# Reading a Nanobody Interface: Antibiotic Biosynthesis Monooxygenase

The target is an antibiotic biosynthesis monooxygenase from Pseudomonadota, possibly one domain of a larger protein. The binder is a nanobody, numbered sequentially along the chain shown.

Target: MSEQTARMSFISRMTVKSEKEAEFIRLAKALTEKVHAHEPDTLIYQFYRLREPHRFAVVESFTSEQAEHEHQNTEHFKALAPGLVDCLDGPYVREYLDPLEP

Starting binder: EVQLVESGGGLVEAGGSLRLSCVASGLTFKLYEMAWFRQVPGQEREFVSHIFSGSSYTYYADSVKGRFTISRDNAKNAMYLQMNELKPDDTAVYYCAAGSIFQGPATDPEDYEFWGQGTQVTVSS

Here is the predicted structure of the unmutated complex.
């Protein structure tokens, strides 16, 4: 009998200070590059601009809850995330996603 | 190793004030939403207040709104709770808790990964 660790997926939405938008985008791209290069258990990691001004989202999917915790403990996350947080204008709001399978 | 250490509890008369402190180590403090919970023996932990990474984004339980003020100092890795107009019903063990800001604002204890050992607040009538 095998136990499968459930995948963990979510979309997070945020507002960015208007004067820090360029910096936010630069850091988001740098973080995304590192995640794609170094995190095999991070299946989806993509920032999006939303249609409202200064609004962004990131969609993330991990092989497990543990994989998401490890993502936050990587050296690249610890190096880049504080700068992203400094750009935020308000709370970072997450919504969990469950797949419609099959 | 992550540690959260509360201080500032004690015995105070009704109508009095106390200031609680929580000092964190072993984490990148700016990346954590910080919260206060309280617990009376035999009851579940009750949400008191949380503060997002920026000090201007705070939320309070209705029972403490207007009397309690949460704050944080990211340079000192510290969070505070100023408790004014204390009532006997505020008697509890107060806990500092930390959860990833990337999980979003939360009032459920299950959303907080790290916890202090608590500090006792006793309000006499």
């Amino acid at each position: 009998m095998s136990e499968q660790t459930a995948r963990m997926s979510f979309i997070s939405r945020m507002t960015v200070k208007s004067e820090k938008e360029a910096e936010f985008i630069r850091l988001a791209k740098a973080l995304t590059e590192k995640v794609h290069a170094h995190e095999p258990d991070t299946l989806i990691y993509q920032f999006y601009r939303l249609r409202e001004p200064h609004r962004f989202a990131v969609v993330e999917s991990f092989t497990s809850e543990q994989a998401e915790h490890e993502h936050q403990n990587t050296e690249h996350f610890k190096a880049l995330a504080p700068g992203l947080v400094d750009c935020l204008d308000g709370p970072y709001v997450r919504e969990y996603l469950d797949p419609l399978e099959p | 190793e992550v540690q959260l250490v509360e201080s500032g509890g004690g015995l105070v008369e009704a109508g009095g004030s106390l200031r609680l402190s929580c000092v964190a180590s072993g984490l990148t403090f700016k990346l954590y939403e910080m919260a206060w919970f309280r617990q009376v023996p035999g009851q579940e932990r009750e949400f008191v207040s949380h503060i997002f990474s920026g000090s201007s984004y705070t939320y309070y339980a209705d029972s403490v709104k207007g009397r309690f003020t949460i704050s944080r100092d990211n340079a000192k890795n510290a969070m505070y709770l100023q408790m004014n107009e204390l009532k006997p019903d505020d008697t509890a063990v107060y806990y500092c808790a930390a959860g990833s800001i990337f999980q979003g604002p939360a009032t459920d204890p299950e959303d907080y990964e790290f916890w202090g050992q608590g500090t006792q607040v006793t309000v006499s009538s």

The site combines a helical stretch containing target Phe77, Lys78, Ala81, Pro82, Val85 and Asp86, a loop from Leu88 to Tyr92, and strand residues including Arg94 and Tyr96. It is largely greasy, with charges at its edges. In the starting design, binder Lys30 pairs with target Asp86, while binder Phe102 packs against target Phe77, Val85 and Tyr92.

All structures and binding outcomes here are computed, not measured, and may be mistaken. Each design alters the template, meaning the best design so far.

## Glycine 99 to isoleucine, isoleucine 101 to valine, glutamine 103 to threonine

Q: In the template, binder Ile101 packs on target Val85, Gln103 hydrogen-bonds to target Tyr96, and Gly99 has no steady contact. True or false: the triple variant would outperform the template in binding the target.

A: True, it is predicted to outperform it, and it becomes the template. Yet Val101 and Thr103 make only light contacts, the Tyr96 hydrogen bond goes, and Ile99 still touches nothing steadily. The contacts don't explain the gain.

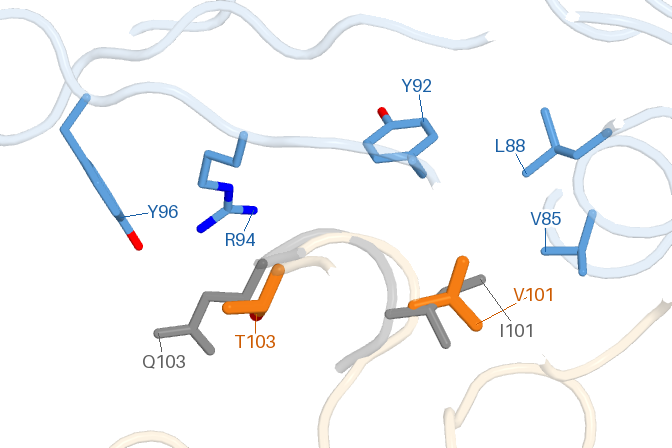
Isoleucine 101 to valine and glutamine 103 to threonine, with the old side chains gray, the new ones orange, and target Val85, Leu88, Tyr92, Arg94 and Tyr96 blue. These views use one predicted model apiece and draw its polar contacts as dashes; only those that persist from model to model count as bonds in the text.

## Tyrosine 57 to histidine, threonine 103 to tryptophan

Q: Binder Tyr57 packs on target Asp89 and Gly90; Thr103 lightly meets target Arg94. What's the likely effect of this pair?

A: Likely a loss in predicted binding, so the template stays. His57 keeps Tyr57's contacts, and Trp103 only grazes target Arg94 and Tyr96. Binder Ser100 loses its hydrogen bond to target Gln72. Tryptophan's bulk may disturb the loop, though the pair can't be separated.

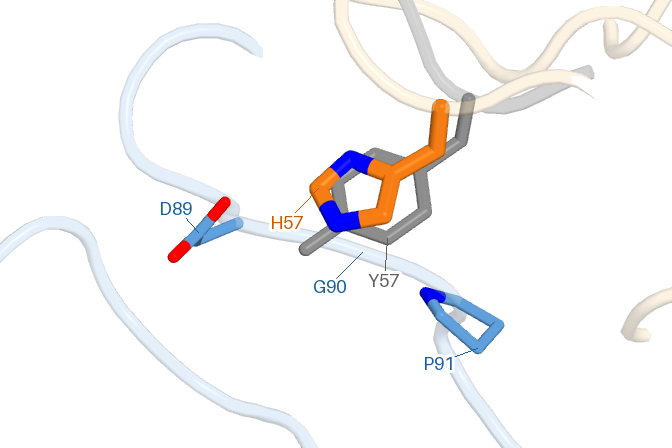
Tyrosine 57 to histidine, near target Asp89, Gly90 and Pro91.

## Threonine 28 to isoleucine, phenylalanine 52 to threonine

Q: Binder Thr28 has no steady contact, while Phe52 packs on target Pro91. Does this double substitution leave binding unchanged?

A: No, predicted binding goes up, and this design becomes the template. Ile28 now packs on target Lys78. Thr52 makes no steady contact, but binder Ser55 gains packing on target Asp89 and a side-chain hydrogen bond to the backbone of target Gly90. Isoleucine's larger greasy surface plausibly helps at 28, but the gain belongs to the pair.

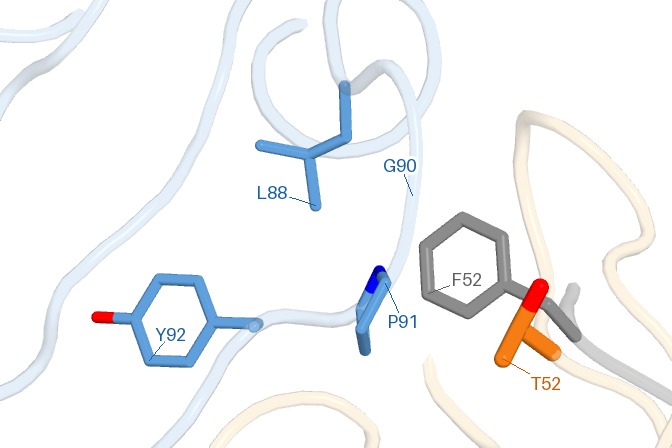
Phenylalanine 52 to threonine, near target Leu88, Gly90, Pro91 and Tyr92.

## Isoleucine 28 to threonine, lysine 30 to glycine

Q: Binder Ile28 packs on target Lys78. Lys30 packs on target Pro82, Val85 and Asp86, and forms a salt bridge with Asp86. Does binding survive this pair intact?

A: No, it is predicted to weaken greatly, and the template stays. Thr28 and Gly30 make only slight contacts, and binder Phe102 loses its backbone hydrogen bond to target Arg94. A likely contributor is that glycine has no charge to pair with Asp86.

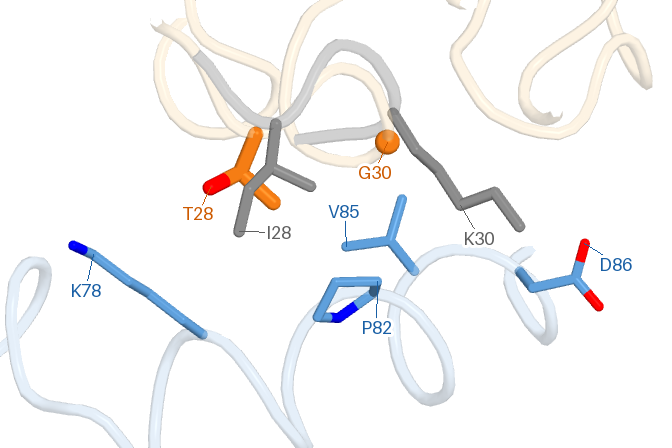
Lysine 30 to glycine and isoleucine 28 to threonine, near target Lys78, Pro82, Val85 and Asp86.

## Serine 55 to histidine, valine 101 to isoleucine

Q: Binder Ser55 packs on target Asp89 and hydrogen-bonds to the backbone of target Gly90; Val101 packs on target Val85. True or false: this variant would outperform the template.

A: False, it is predicted to underperform badly, leaving the template in place. Ile101 still packs on Val85, but His55 has no steady contact. Histidine may simply be too large for serine's spot.

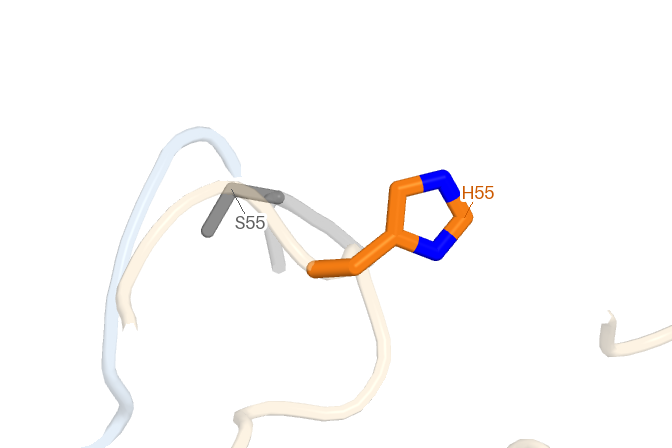
Serine 55 to histidine, with the old binder laid onto the new pose and no target residue close enough to be drawn.

## Glycine 54 to asparagine, phenylalanine 102 to glycine

Q: Binder Gly54 lightly meets target Lys17 and Val85. Phe102 packs on target Phe77, Ala81, Val85 and Tyr92, and its backbone hydrogen-bonds to target Arg94. What's the likely effect of changing both?

A: Likely a large loss in predicted binding; the template is kept. The model finds no dependable placement for this variant, so its new contacts can't be read. Glycine lacks a side chain to fill the greasy patch, which probably contributes.

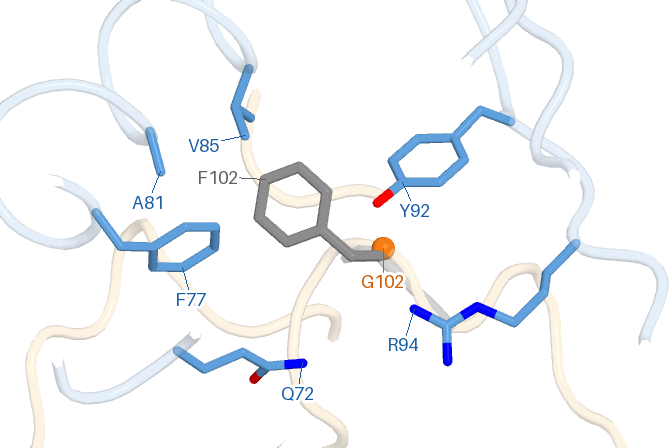
Phenylalanine 102 to glycine, near target Gln72, Phe77, Ala81, Val85, Tyr92 and Arg94.

## Glutamate 33 to leucine, serine 56 to asparagine

Q: Neither binder Glu33 nor Ser56 steadily touches the target. Does substituting both leave binding unchanged?

A: No, predicted binding goes up, and the variant becomes the template. Leu33 and Asn56 also lack steady contacts, and binder Val101 even loses its firm packing on target Val85. Nothing at the interface accounts for the improvement.

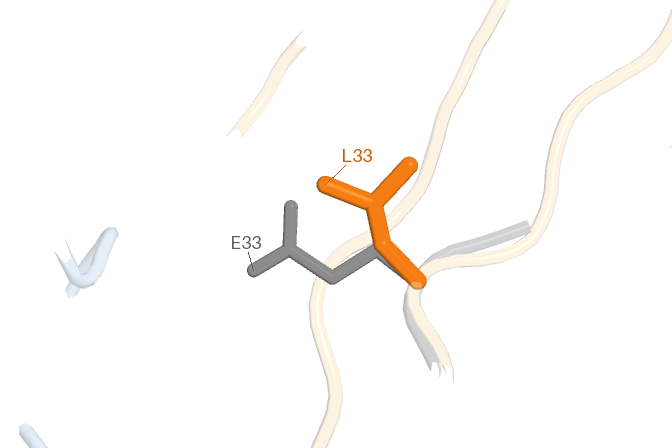
Glutamate 33 to leucine, with no target residue close enough to be drawn.

## Lysine 30 to serine, phenylalanine 102 to leucine

Q: Binder Lys30 holds its salt bridge with target Asp86, and Phe102 fills the patch around target Phe77, Ala81, Val85 and Tyr92. Does binding survive the loss of both side chains intact?

A: No, it is predicted to weaken greatly, so the template stands. Ser30 only skims target Pro82 and Val85. Leu102 packs on target Gln72, Phe77 and Tyr92 and keeps the backbone hydrogen bond to Arg94, but loses Ala81 and Val85. Uncharged serine cannot replace the salt bridge, a probable part of the loss.

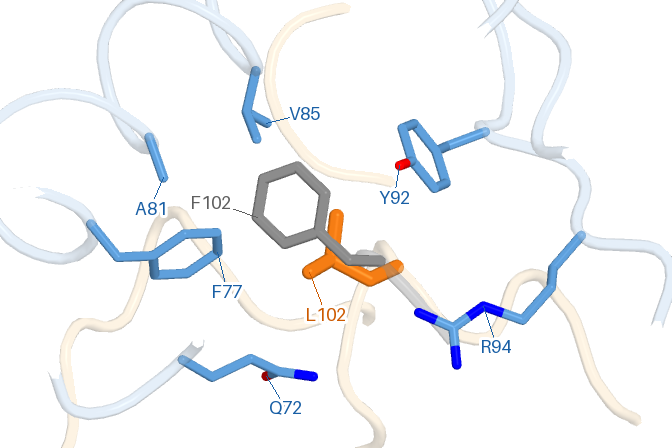
Phenylalanine 102 to leucine, near target Gln72, Phe77, Ala81, Val85, Tyr92 and Arg94.

## Threonine 52 to phenylalanine, glycine 54 to alanine

Q: Binder Thr52 now packs on target Pro91, and Gly54 lies lightly against target Lys17 and Val85. True or false: this variant would outperform the template.

A: False, the two are predicted to tie, and the template is retained. Phe52 packs on target Leu88, Gly90 and Pro91, but Ala54 has no steady contact and binder Ser55 loses its contacts with target Asp89 and Gly90. The gains and losses may offset each other.

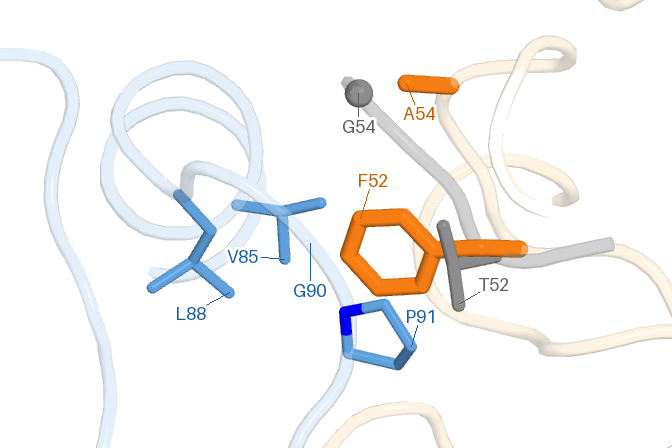
Threonine 52 to phenylalanine and glycine 54 to alanine, near target Val85, Leu88, Gly90 and Pro91.

## Threonine 52 to asparagine, serine 53 to asparagine, threonine 103 to isoleucine

Q: Binder Thr52 packs on target Pro91; Ser53 lightly touches target Val85, and Thr103 target Arg94 and Tyr96. What's the likely effect of this trio?

A: Likely a loss in predicted binding; the template remains. Asn53 packs on Val85, but Asn52 and Ile103 make only faint contacts. Binder Lys30 loses packing on target Val85 and Asp86, which may outweigh that gain.

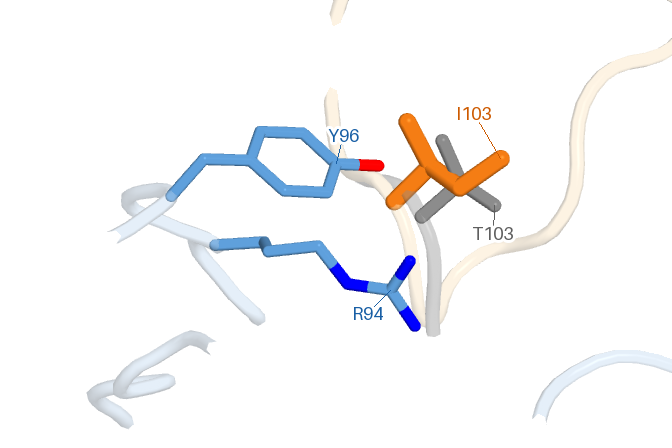
Threonine 103 to isoleucine, near target Arg94 and Tyr96.

## Isoleucine 28 to threonine, serine 55 to alanine, phenylalanine 102 to glycine

Q: Binder Ile28 packs on target Lys78, Ser55 hydrogen-bonds to the backbone of target Gly90, and Phe102 fills the greasy patch. Does replacing all three leave binding unchanged?

A: No, predicted binding goes down sharply, and the template is unchanged. No reliable placement emerges, so there are no new contacts to read. All three substitutions remove greasy bulk or polarity, a plausible shared cause.

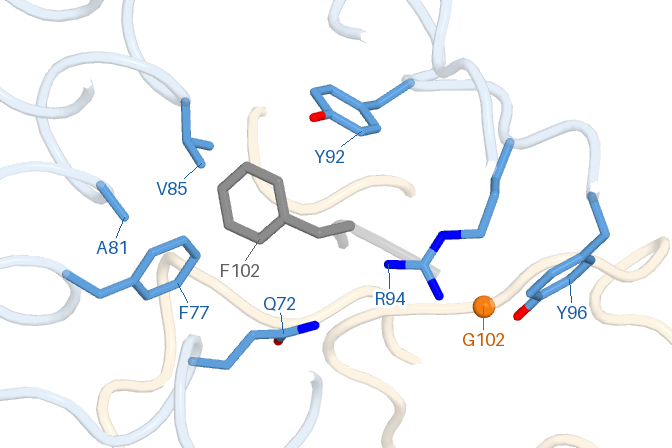
Phenylalanine 102 to glycine, laid onto the earlier design's pose, near target Gln72, Phe77, Ala81, Val85, Tyr92, Arg94 and Tyr96.

## Isoleucine 99 to glycine, threonine 103 to arginine

Q: Binder Ile99 has no steady contact; Thr103 lightly meets target Arg94 and Tyr96. Does binding survive this pair intact?

A: No, it is predicted to weaken, and the template holds. Arg103 gains a salt bridge with target Glu68 but sits close to target Arg94. Repulsion between those positive charges may cancel some benefit. Binder Thr52 and Pro105 also lose packing on target Pro91.

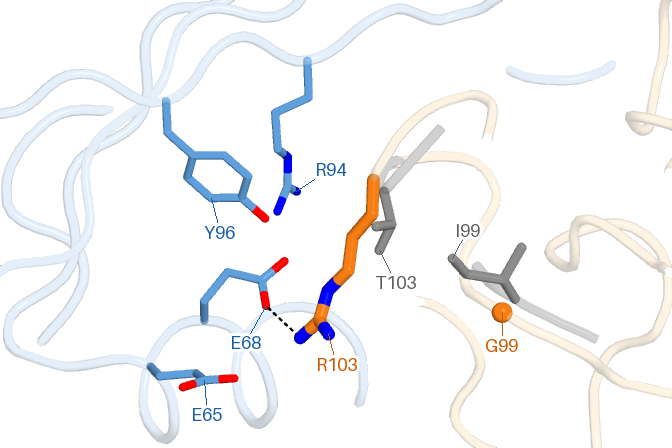
Threonine 103 to arginine and isoleucine 99 to glycine, near target Glu65, Glu68, Arg94 and Tyr96.

## Glycine 54 to tryptophan, tyrosine 57 to phenylalanine, valine 101 to phenylalanine

Q: Binder Tyr57 packs on target Gly90; Gly54 and Val101 make light contacts, both reaching target Val85. True or false: this variant would outperform the template.

A: False, it is predicted to underperform by a wide margin, so the template stays. The model cannot place it dependably, leaving its contacts unknown. Added bulk at 54 and 101 may crowd the surface.

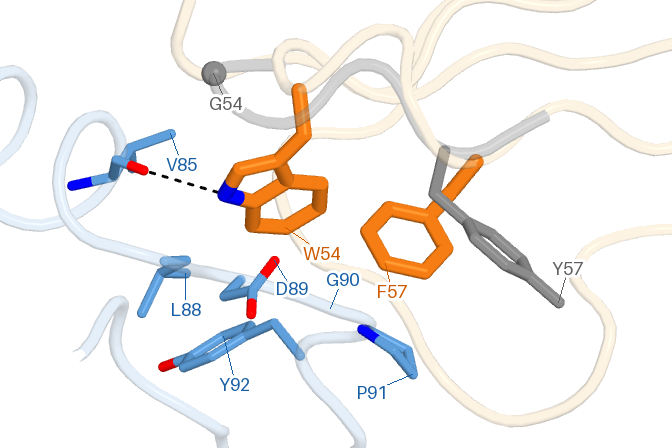
Glycine 54 to tryptophan and tyrosine 57 to phenylalanine, near target Val85, Leu88, Asp89, Gly90, Pro91 and Tyr92.

## Leucine 31 to methionine, serine 53 to asparagine, glycine 54 to serine

Q: Binder Leu31 packs on target Ala81 and Pro82, while Ser53 and Gly54 touch target Val85 lightly. What's the likely effect of this trio?

A: Likely a large loss in predicted binding; the template is kept. Met31 and Asn53 both pack on Val85, but Ser54 has no steady contact. Binder Ile28 loses target Lys78, and Lys30 loses packing on target Val85 and Asp86. Those losses may matter more than the local gains.

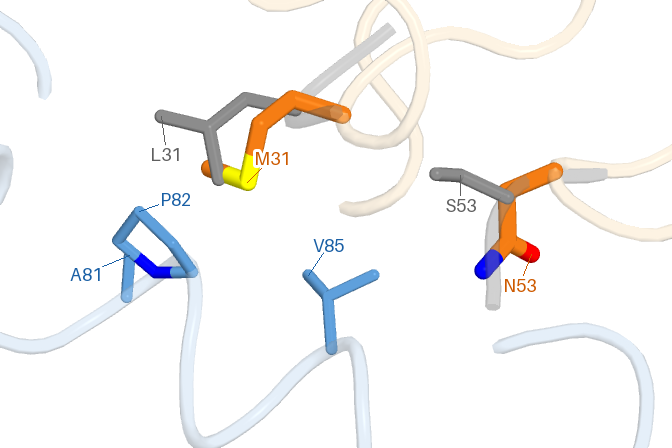
Leucine 31 to methionine and serine 53 to asparagine, near target Ala81, Pro82 and Val85.

## Tyrosine 57 to isoleucine, phenylalanine 102 to tyrosine

Q: Binder Tyr57 packs on target Gly90, and Phe102 on target Phe77, Ala81, Val85 and Tyr92. Does this pair leave binding unchanged?

A: No, predicted binding goes down steeply, and the template survives. No trustworthy placement results, so new contacts are unknown. Tyr102 would bring a polar hydroxyl to a mostly greasy patch, one possible cause.

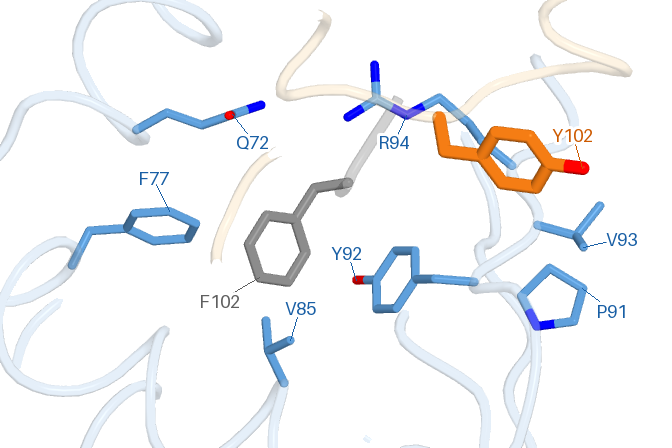
Phenylalanine 102 to tyrosine, laid onto the earlier design's pose, near target Gln72, Phe77, Val85, Pro91, Tyr92, Val93 and Arg94.

## Serine 53 to aspartate, serine 55 to asparagine

Q: Binder Ser53 lightly touches target Val85; Ser55 packs on target Asp89 and hydrogen-bonds to the backbone of target Gly90. Does binding survive this pair intact?

A: No, it is predicted to weaken, and the template stays. Asp53 packs on Val85 but brings a negative charge near target Asp86, where repulsion is likely. Asn55 has no steady contact.

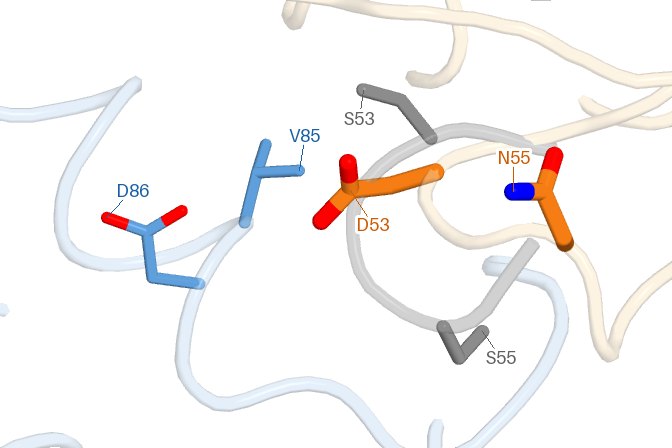
Serine 55 to asparagine and serine 53 to aspartate, with the old binder laid onto the new pose, near target Val85 and Asp86.

## Serine 100 to tyrosine, phenylalanine 102 to tyrosine

Q: Binder Ser100 hydrogen-bonds to target Gln72, and Phe102 packs into the greasy patch. True or false: this double variant would outperform the template.

A: False, it is predicted to underperform greatly; the template is not replaced. The model offers no dependable placement or readable contacts. Tyrosine's size at 100 and added polarity at 102 are possible causes, not separable here.

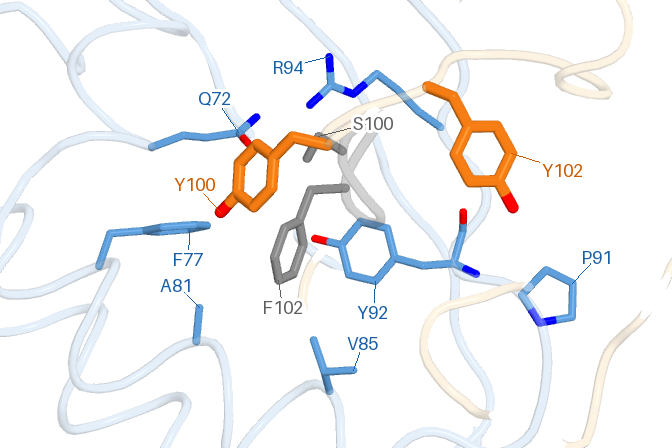
Phenylalanine 102 to tyrosine and serine 100 to tyrosine, laid onto the earlier design's pose, near target Gln72, Phe77, Ala81, Val85, Pro91, Tyr92 and Arg94.

## The design that remains

The best design overall is the one carrying glutamate 33 to leucine and serine 56 to asparagine on top of the two earlier improvements. Its predicted binding is far better than the starting design's.

Final binder: EVQLVESGGGLVEAGGSLRLSCVASGLIFKLYLMAWFRQVPGQEREFVSHITSGSNYTYYADSVKGRFTISRDNAKNAMYLQMNELKPDDTAVYYCAAISVFTGPATDPEDYEFWGQGTQVTVSS

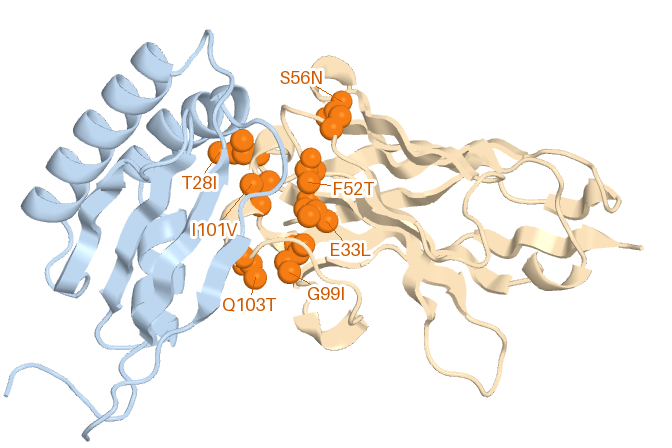
The whole final complex, with the target pale blue, the binder pale orange, and the side chains that differ from the start shown as orange spheres.

## What this target wants from a binder

The predictions favor a greasy aromatic at binder position 102, against target Phe77, Ala81, Val85 and Tyr92. Phenylalanine is the best choice seen; glycine, leucine and tyrosine all appear in much weaker designs. They also favor a positive charge at 30 to pair with target Asp86, since glycine and serine there accompany large losses.

Around these, the predictions favor isoleucine at 28 beside target Lys78, leucine at 31 by target Ala81 and Pro82, and small, polar serine at 55 near target Asp89 and Gly90. Serine at 100, facing target Gln72, and tyrosine at 57 also look worth keeping. Position 52 seems more forgiving: threonine and phenylalanine both appear in equally good designs.

Best avoided are a negative charge at 53 near target Asp86, a positive one at 103 near target Arg94, and bulk at 54. Gains can also come from positions without steady contacts, such as 33 and 56, for reasons the interface doesn't show. Every design changed several residues together, so each lesson about a single position remains tentative.